The target is a cell wall hydrolase from Clostridium estertheticum.

Target sequence: MNLLARLITAEAGGESYIAQVAVGAVVMNRVKSSSFPNSISAVINQKYNGSYQFTCVQNGNIKRPAPASDVKAALAAINGTNPIKNALFFNNGVKKSGSIKIGNMIFM

Starting nanobody, numbered sequentially along the chain: EVQLVESGGGQVETGGSLRLSCQASGSLSSLDAVAWFRQRPGKEREFVATIIIESGDTTYGSSVKGRFTISRDNAKSTVYLQMNSLKPEDTAVYYCYASWGSRDSWGQGTQVTVSS

A model of the two together, with the target as the first chain:
């Protein structure tokens, strides 16, 4: 719970509530996927070729405390709230075909 | 700033249906997403359904999937929640929510009461 909330704060702080829930939903989609580790902590701390999958883990921003609203967003995601279907990735880039845009964030 | 006005709430028997409306103050095309949330007595506000405006993609909370349908009418700047097979557990204040960019807005809510 606290780790997921801190991830949401680091990755989507300043975005709308539904975008914050969506970041949590990506983590939960990964937990359910056979292509990813099967726990929230393992997904968040996952490395590929020596690099963390989440920038906020790599640069230490995940250590910052989460506000109550992001704790609620994390709880919502853990309880199955999912506004982004099967998306397994997100970024702040340009919208691509088949992706879901919520505010400044792209989910694919 | 986008203003949201919900309507269509009321009292209905178990197994009945209601349709909620959420009218936005501007064009729906200016929004990223519109969603319905609800707050049941003594509970935190919870997700019910969302529609991504650009794509039309919809998603639903597990407790309402198969019973509720979110839809929209762009000409009327309105998003709907069709609620079928209603249960006493669906009794709640239903809130419309919209997001655009990094901003969002909530409606005032409409009461739905499902009698057993």
């Amino acid at each position: 719970m606290n780790l997921l909330a801190r991830l949401i704060t680091a990755e989507a702080g300043g975005e709308s509530y539904i975008a914050q829930v969506a970041v949590g939903a990506v983590v939960m989609n990964r937990v359910k996927s056979s292509s990813f580790p099967n726990s929230i902590s393992a997904v968040i701390n996952q490395k590929y070729n020596g690099s963390y999958q989440f920038t906020c883990v790599q640069n230490g921003n995940i250590k910052r405390p989460a506000p109550a609203s992001d704790v609620k967003a994390a709880l919502a995601a853990i309880n199955g709230t999912n506004p982004i279907k099967n998306a397994l990735f997100f970024n702040n880039g340009v919208k691509k075909s088949g992706s879901i845009k919520i505010g400044n964030m792209i989910f694919m | 700033e986008v203003q949201l006005v919900e309507s269509g709430g009321g009292q209905v028997e178990t197994g009945g249906s209601l349709r909620l409306s959420c009218q936005a103050s501007g064009s729906l095309s200016s929004l990223d997403a519109v969603a319905w949330f609800r707050q049941r007595p003594g509970k935190e506000r919870e997700f019910v359904a969302t529609i991504i405006i650009e794509s039309g993609d919809t998603t639903y909370g597990s407790s309402v999937k198969g019973r509720f349908t979110i839809s929209r009418d762009n000409a009327k700047s309105t998003v709907y929640l069709q609620m079928n097979s209603l249960k006493p557990e669906d009794t709640a204040v239903y809130y419309c929510y919209a997001s655009w960019g990094s901003r969002d807005s909530w409606g005032q809510g409409t009461q739905v009461t499902v009698s057993s």

Every structure and binding outcome here is a computed prediction, not a measurement.

Problem: Would p.Glu54Met be a step backward from the parent sequence, our best binder so far?

Solution: Yes, predicted binding worsens. Glu54, in CDR2, rests against the target's Lys95, while the mutant has no reliable pose. Neutral methionine may miss a loose attraction to that lysine.

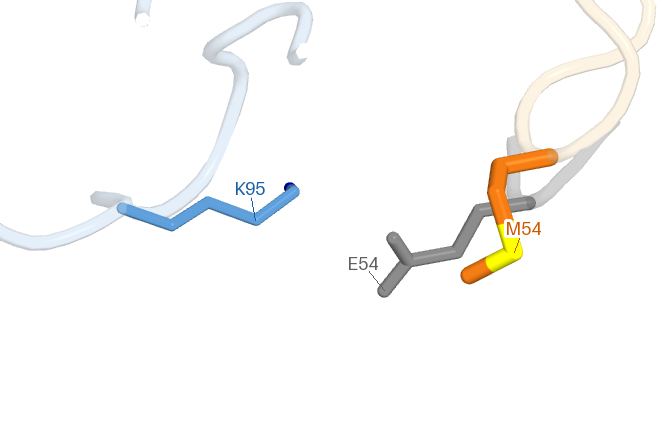
Position 54 with p.Glu54Met near the target's Lys95, showing the old side chain in gray, the new in orange and the target in blue. Here and below, any dashes link polar atoms that lie close in one sampled model; the text counts only contacts that most of the models share.

Problem: Any predicted binding penalty from p.Tyr97Met?

Solution: Yes, a penalty. Tyr97, in CDR3, lies against the target's helical Tyr17 and Ile18 and hydrogen-bonds to their backbone. Methionine has neither ring nor hydroxyl, which probably explains why the mutant cannot be placed with confidence.

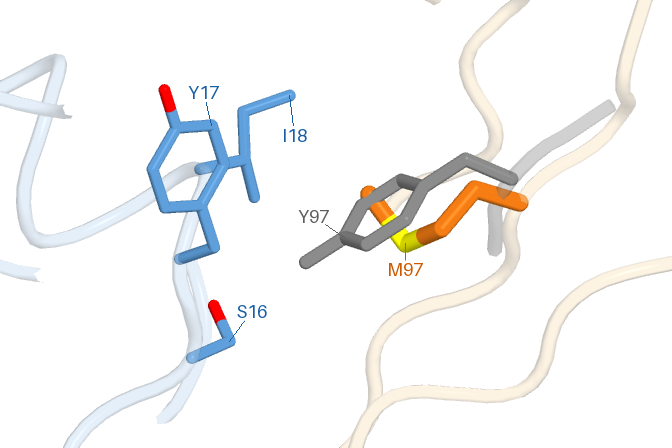
p.Tyr97Met beside the target's Ser16, Tyr17 and Ile18.

Problem: Evaluate p.Thr59Ile: better binder, worse binder, or equivalent?

Solution: A better binder, by prediction, and the new parent sequence. In CDR2, Thr59 hydrogen-bonds to the target's Asn82 backbone and touches Pro83. Isoleucine gives up the bond but covers both Pro83 and Lys85. Nonpolar packing on this loop seems worth more, even though the binder's Ile52 loses touch with the target's Ile102.

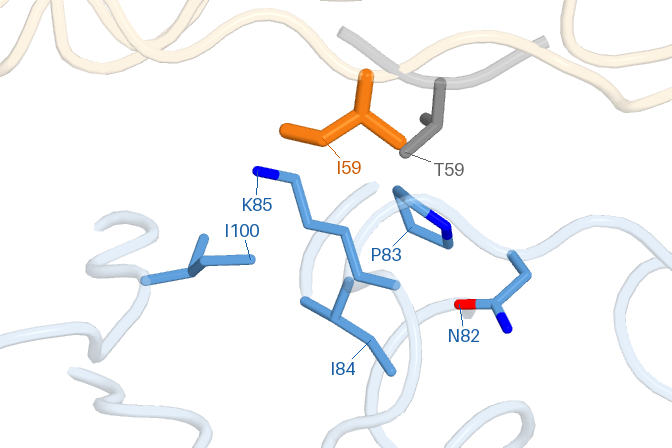
p.Thr59Ile beside the target's Asn82, Pro83 and Lys85.

Problem: How does p.Ile59Lys compare with the parent sequence?

Solution: It is expected to underperform badly. Ile59's packing against the target's Pro83 and Lys85 gives way to no dependable pose. A positive charge beside Lys85 is the likely trouble.

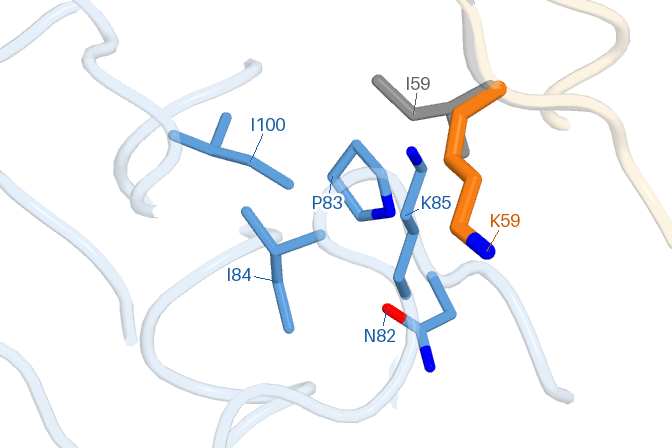
p.Ile59Lys, laid onto the parent's pose, near the target's Pro83 and Lys85.

Problem: Could you say whether p.Arg103Gln is favourable for predicted binding?

Solution: It is predicted to be neutral, so the parent sequence stays. Arginine and glutamine at this CDR3 position both merely graze the target's Ser16, suggesting that the charge contributes little.

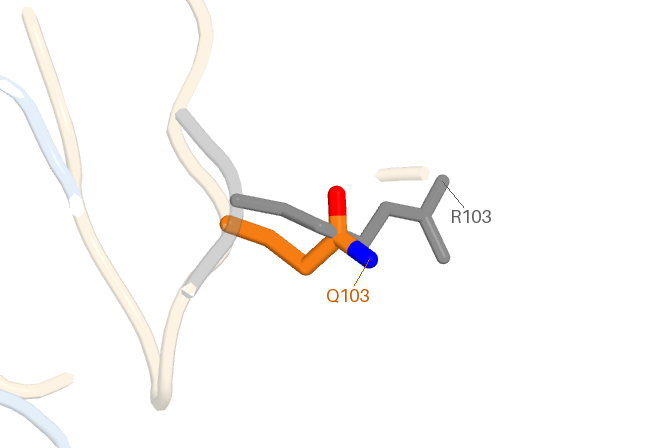
p.Arg103Gln, with no target residue close enough to draw.

Problem: Is weaker binding expected from p.Ile59Thr, p.Arg103Thr and p.Asp104Glu together?

Solution: Yes, far weaker binding is predicted, with no convincing pose. In the parent, Ile59 covers the target's Pro83 and Lys85, Arg103 is peripheral, and Asp104 in CDR3 touches the target's Ser16 and hydrogen-bonds to the Tyr17 backbone. Longer glutamate may misplace that bond, but the three substitutions cannot be separated.

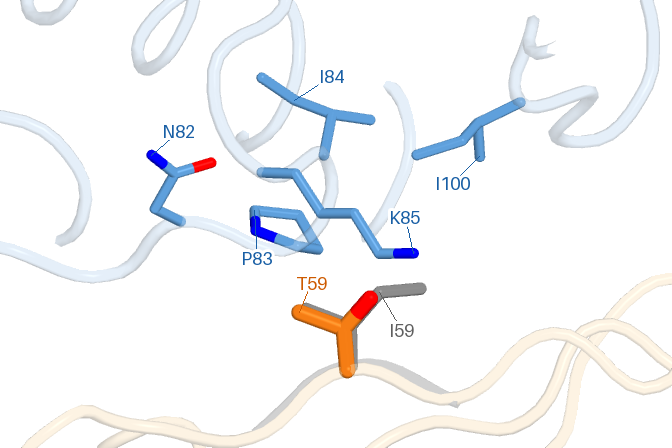
p.Ile59Thr, laid onto the parent's pose, near the target's Asn82, Pro83 and Lys85.

Problem: Would p.Ser99Pro with p.Gly101Ser be a step backward?

Solution: Yes, predicted binding worsens sharply, and the pose becomes uncertain. Ser99 only brushes the target's Ser16 and Ile18, as Gly101 does Glu15, Ser16, Gly103 and Asn104. Such light contacts explain little. Proline might distort CDR3, though neither substitution is tested alone.

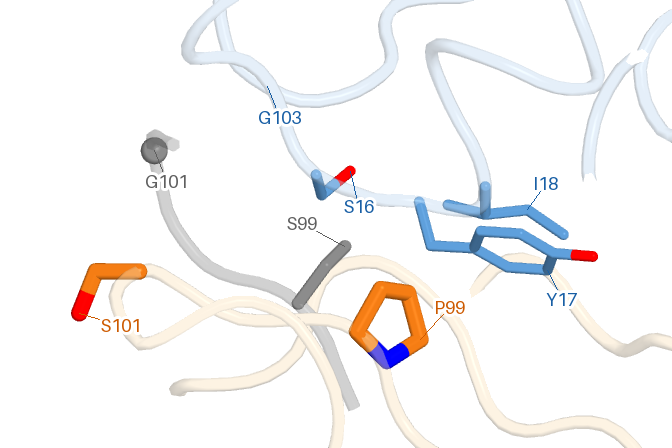
p.Ser99Pro and p.Gly101Ser near the target's Ser16, Ile18 and Gly103.

Problem: Any predicted binding penalty from p.Ser102Thr with p.Arg103Tyr?

Solution: None is predicted, and no bonus either, so neither is kept. Ser102 skims the target's Gly14, Glu15, Ser16 and Asn104, whereas threonine settles against Gly14 and Glu15. Tyr103, like arginine, hardly reaches the target's Ser16. Closer contact need not bring a gain.

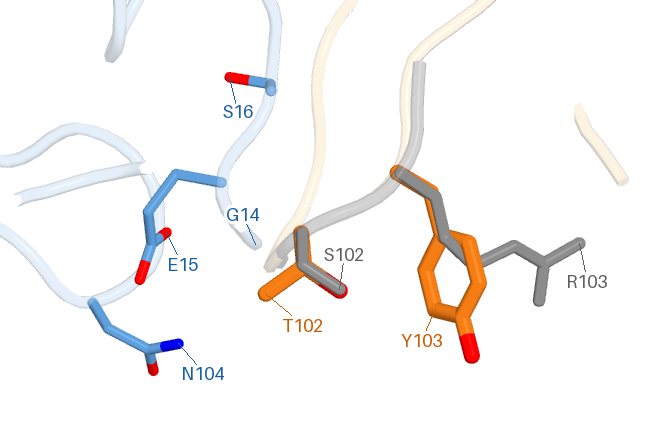
p.Ser102Thr and p.Arg103Tyr near the target's Gly14, Glu15, Ser16 and Asn104.

Problem: Evaluate p.Ser102Trp: better, worse, or equivalent?

Solution: A worse binder, as modelled, without a trustworthy pose. The space beside the target's Gly14 and Glu15 accommodates serine or threonine, but is probably too tight for tryptophan.

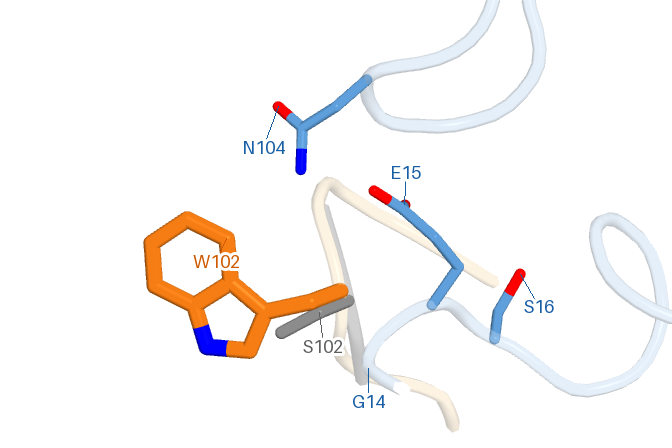
p.Ser102Trp near the target's Gly14, Glu15, Ser16 and Asn104.

Problem: How does p.Thr58Tyr compare with the parent sequence?

Solution: It is expected to outperform the parent, and replaces it. Thr58, in CDR2, grazes the target's Lys85, and tyrosine makes no lasting target contact. The binder's Ile52 does regain the target's Ile102, so the benefit may be indirect, through the shape of CDR2.

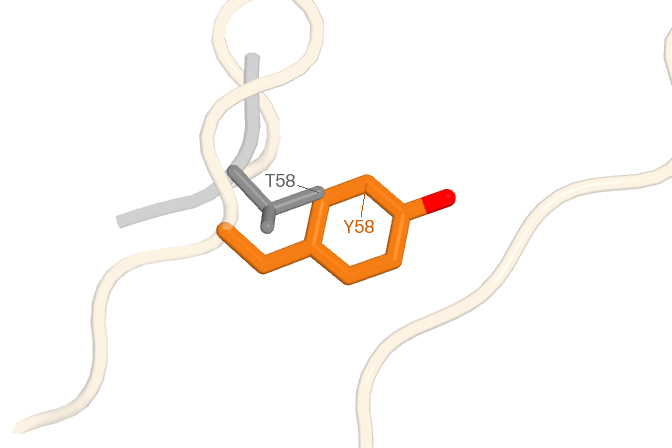
p.Thr58Tyr, with no target residue close enough to draw.

Problem: Could you say whether p.Ile52Tyr with p.Asp57Pro is favourable?

Solution: Yes, predicted favourable, and both are carried forward. Tyr52 keeps isoleucine's packing on the target's strand residues Ile100 and Ile102 and adds a hydrogen bond to the Pro83 backbone. Pro57 gives up aspartate's salt bridge to the target's Lys85 but rests on Lys85 and Ile100. The binder's Ile59 gains the target's Ile84, while Glu54 leaves the target's Lys95. Broader nonpolar coverage plausibly helps, but the credit belongs to the pair.

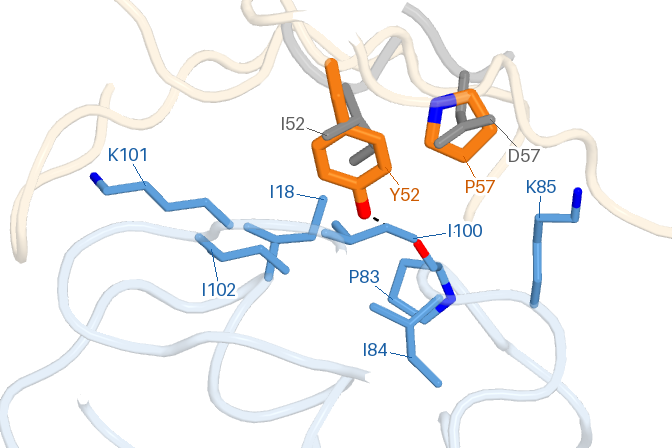
p.Ile52Tyr and p.Asp57Pro beside the target's Pro83, Lys85, Ile100 and Ile102.

Problem: Is weaker binding expected from p.Asp104Val?

Solution: Yes, much weaker binding is predicted, and no clear pose emerges. Asp104 sits against the target's Ser16 and hydrogen-bonds to the Tyr17 backbone at the start of a helix. Such sites often welcome a short acidic side chain, and valine's cannot accept that bond.

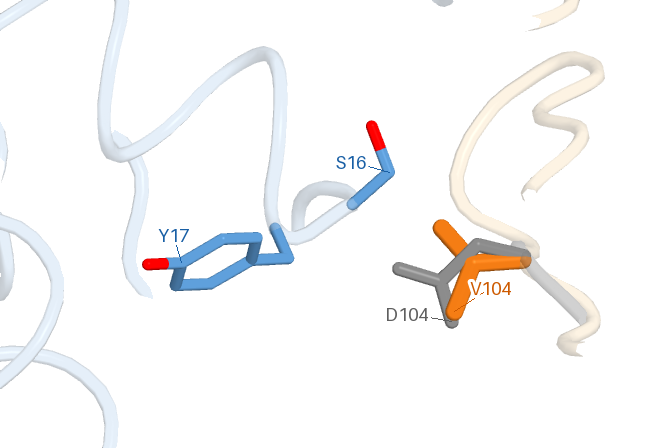
p.Asp104Val, laid onto the parent's pose, near the target's Ser16 and Tyr17.

Problem: Would p.Tyr52Asn be a step backward?

Solution: Yes, a long one: predicted binding falls steeply and the pose is unresolved. Asparagine is probably too short and polar to cover the target's Ile100 and Ile102 or to reach the Pro83 backbone as tyrosine does.

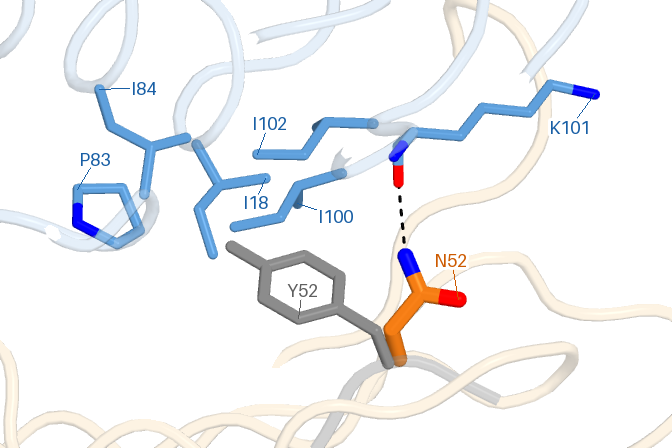
p.Tyr52Asn near the target's Pro83, Ile100 and Ile102.

Problem: Any predicted binding penalty from p.Tyr52Ile with p.Ser102Asp?

Solution: Yes, a heavy predicted penalty, with no secure pose. Isoleucine cannot make Tyr52's hydrogen bond to the target's Pro83, and aspartate puts a negative charge where serine skims the target's Glu15. Ile52 serves in earlier parents, so repulsion is a reasonable suspect, but either substitution could contribute.

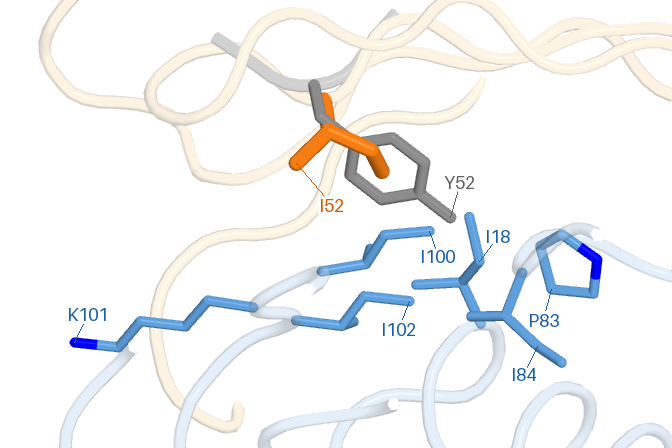
p.Tyr52Ile near the target's Pro83, Ile100 and Ile102.

Problem: Evaluate p.Thr50Val, p.Ser99Ala and p.Gly101Glu together: better, worse, or equivalent?

Solution: A better binder, by prediction, and all three enter the parent sequence. In CDR2, Val50 sits against the target's Ile18, which threonine only brushes. Ala99 stays lightly against the target's Ser16 and Ile18, and Glu101 extends glycine's faint contacts with the target's Glu15 and Gly103 to Ile102 and Asn104. The binder's unchanged Ser102 now hydrogen-bonds to the target's Glu15 and Asn104. Better packing and a repositioned CDR3 may both help, but no substitution is isolated.

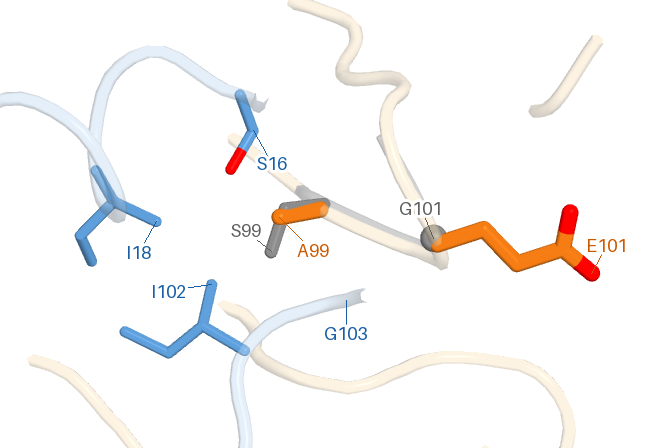
p.Gly101Glu and p.Ser99Ala near the target's Ser16, Ile18, Ile102 and Gly103.

Problem: How does p.Ala35Val compare with the parent sequence?

Solution: It is expected to roughly match the parent, and is not kept. In CDR1, valine presses on the target's Ile18, which alanine scarcely reaches, but the binder's Val50 loses that same contact. One contact apparently just replaces the other.

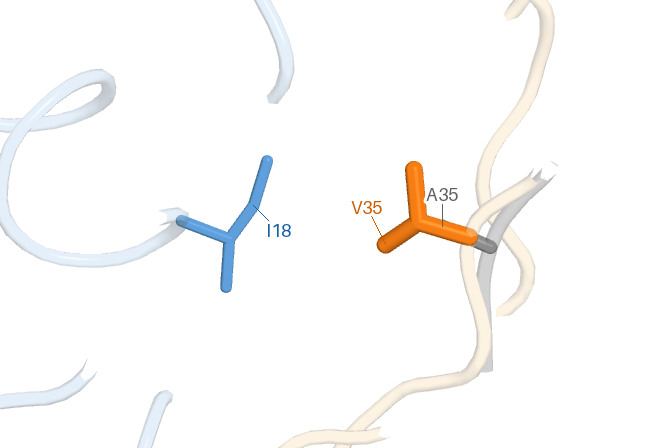
p.Ala35Val beside the target's Ile18.

Problem: Could you say whether p.Asp104Tyr is favourable?

Solution: No, it is predicted to be strongly unfavourable, with no credible pose. A bulky ring is unlikely to reproduce aspartate's fit against the target's Ser16 or its hydrogen bond to the Tyr17 backbone.

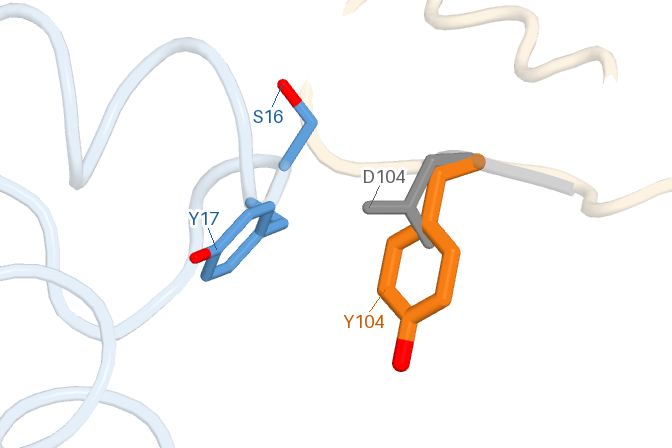
p.Asp104Tyr, laid onto the parent's pose, near the target's Ser16 and Tyr17.

The best design carries p.Thr50Val, p.Ile52Tyr, p.Asp57Pro, p.Thr58Tyr, p.Thr59Ile, p.Ser99Ala and p.Gly101Glu. It is predicted to bind far better than the starting nanobody, with a confidently modelled interface.

Final sequence: EVQLVESGGGQVETGGSLRLSCQASGSLSSLDAVAWFRQRPGKEREFVAVIYIESGPYIYGSSVKGRFTISRDNAKSTVYLQMNSLKPEDTAVYYCYAAWESRDSWGQGTQVTVSS

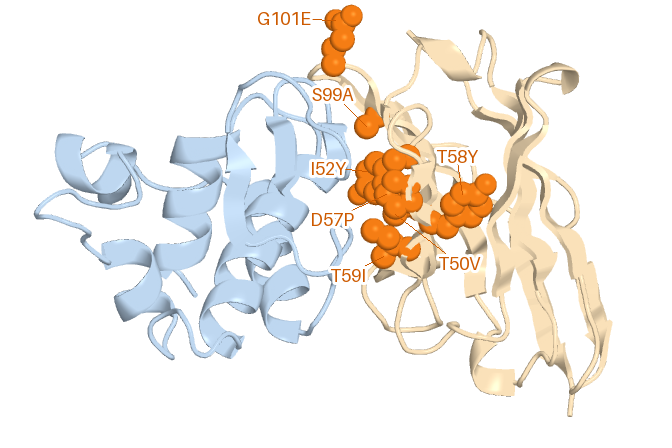
The final complex, with the target pale blue, the binder pale orange and the substituted side chains as orange spheres.

What does this target want? At its Tyr17 and Ile18, the predictions favour backbone hydrogen bonds from the binder's Tyr97 and Asp104, with nonpolar packing from Phe37 and Val50. Across the target's Pro83 to Lys85, Ile100 and Ile102, they favour a largely nonpolar CDR2: Ile59, Pro57, and Tyr52 with its backbone hydrogen bond. The binder's Tyr58 seems to help indirectly, and a small hydroxyl side chain at 102 suits the target's Glu15 and Asn104.

The binder's Phe47 also lies on the target's Thr81 and Pro83, and its Asp32 engages the target's Lys101 and Gly103, though neither is varied. Binder position 103 tolerates glutamine or tyrosine. The predictions argue against replacing the binder's Asp104 or Tyr97, and against lysine at 59, asparagine at 52, methionine at 54, and bulk or possibly negative charge at 102.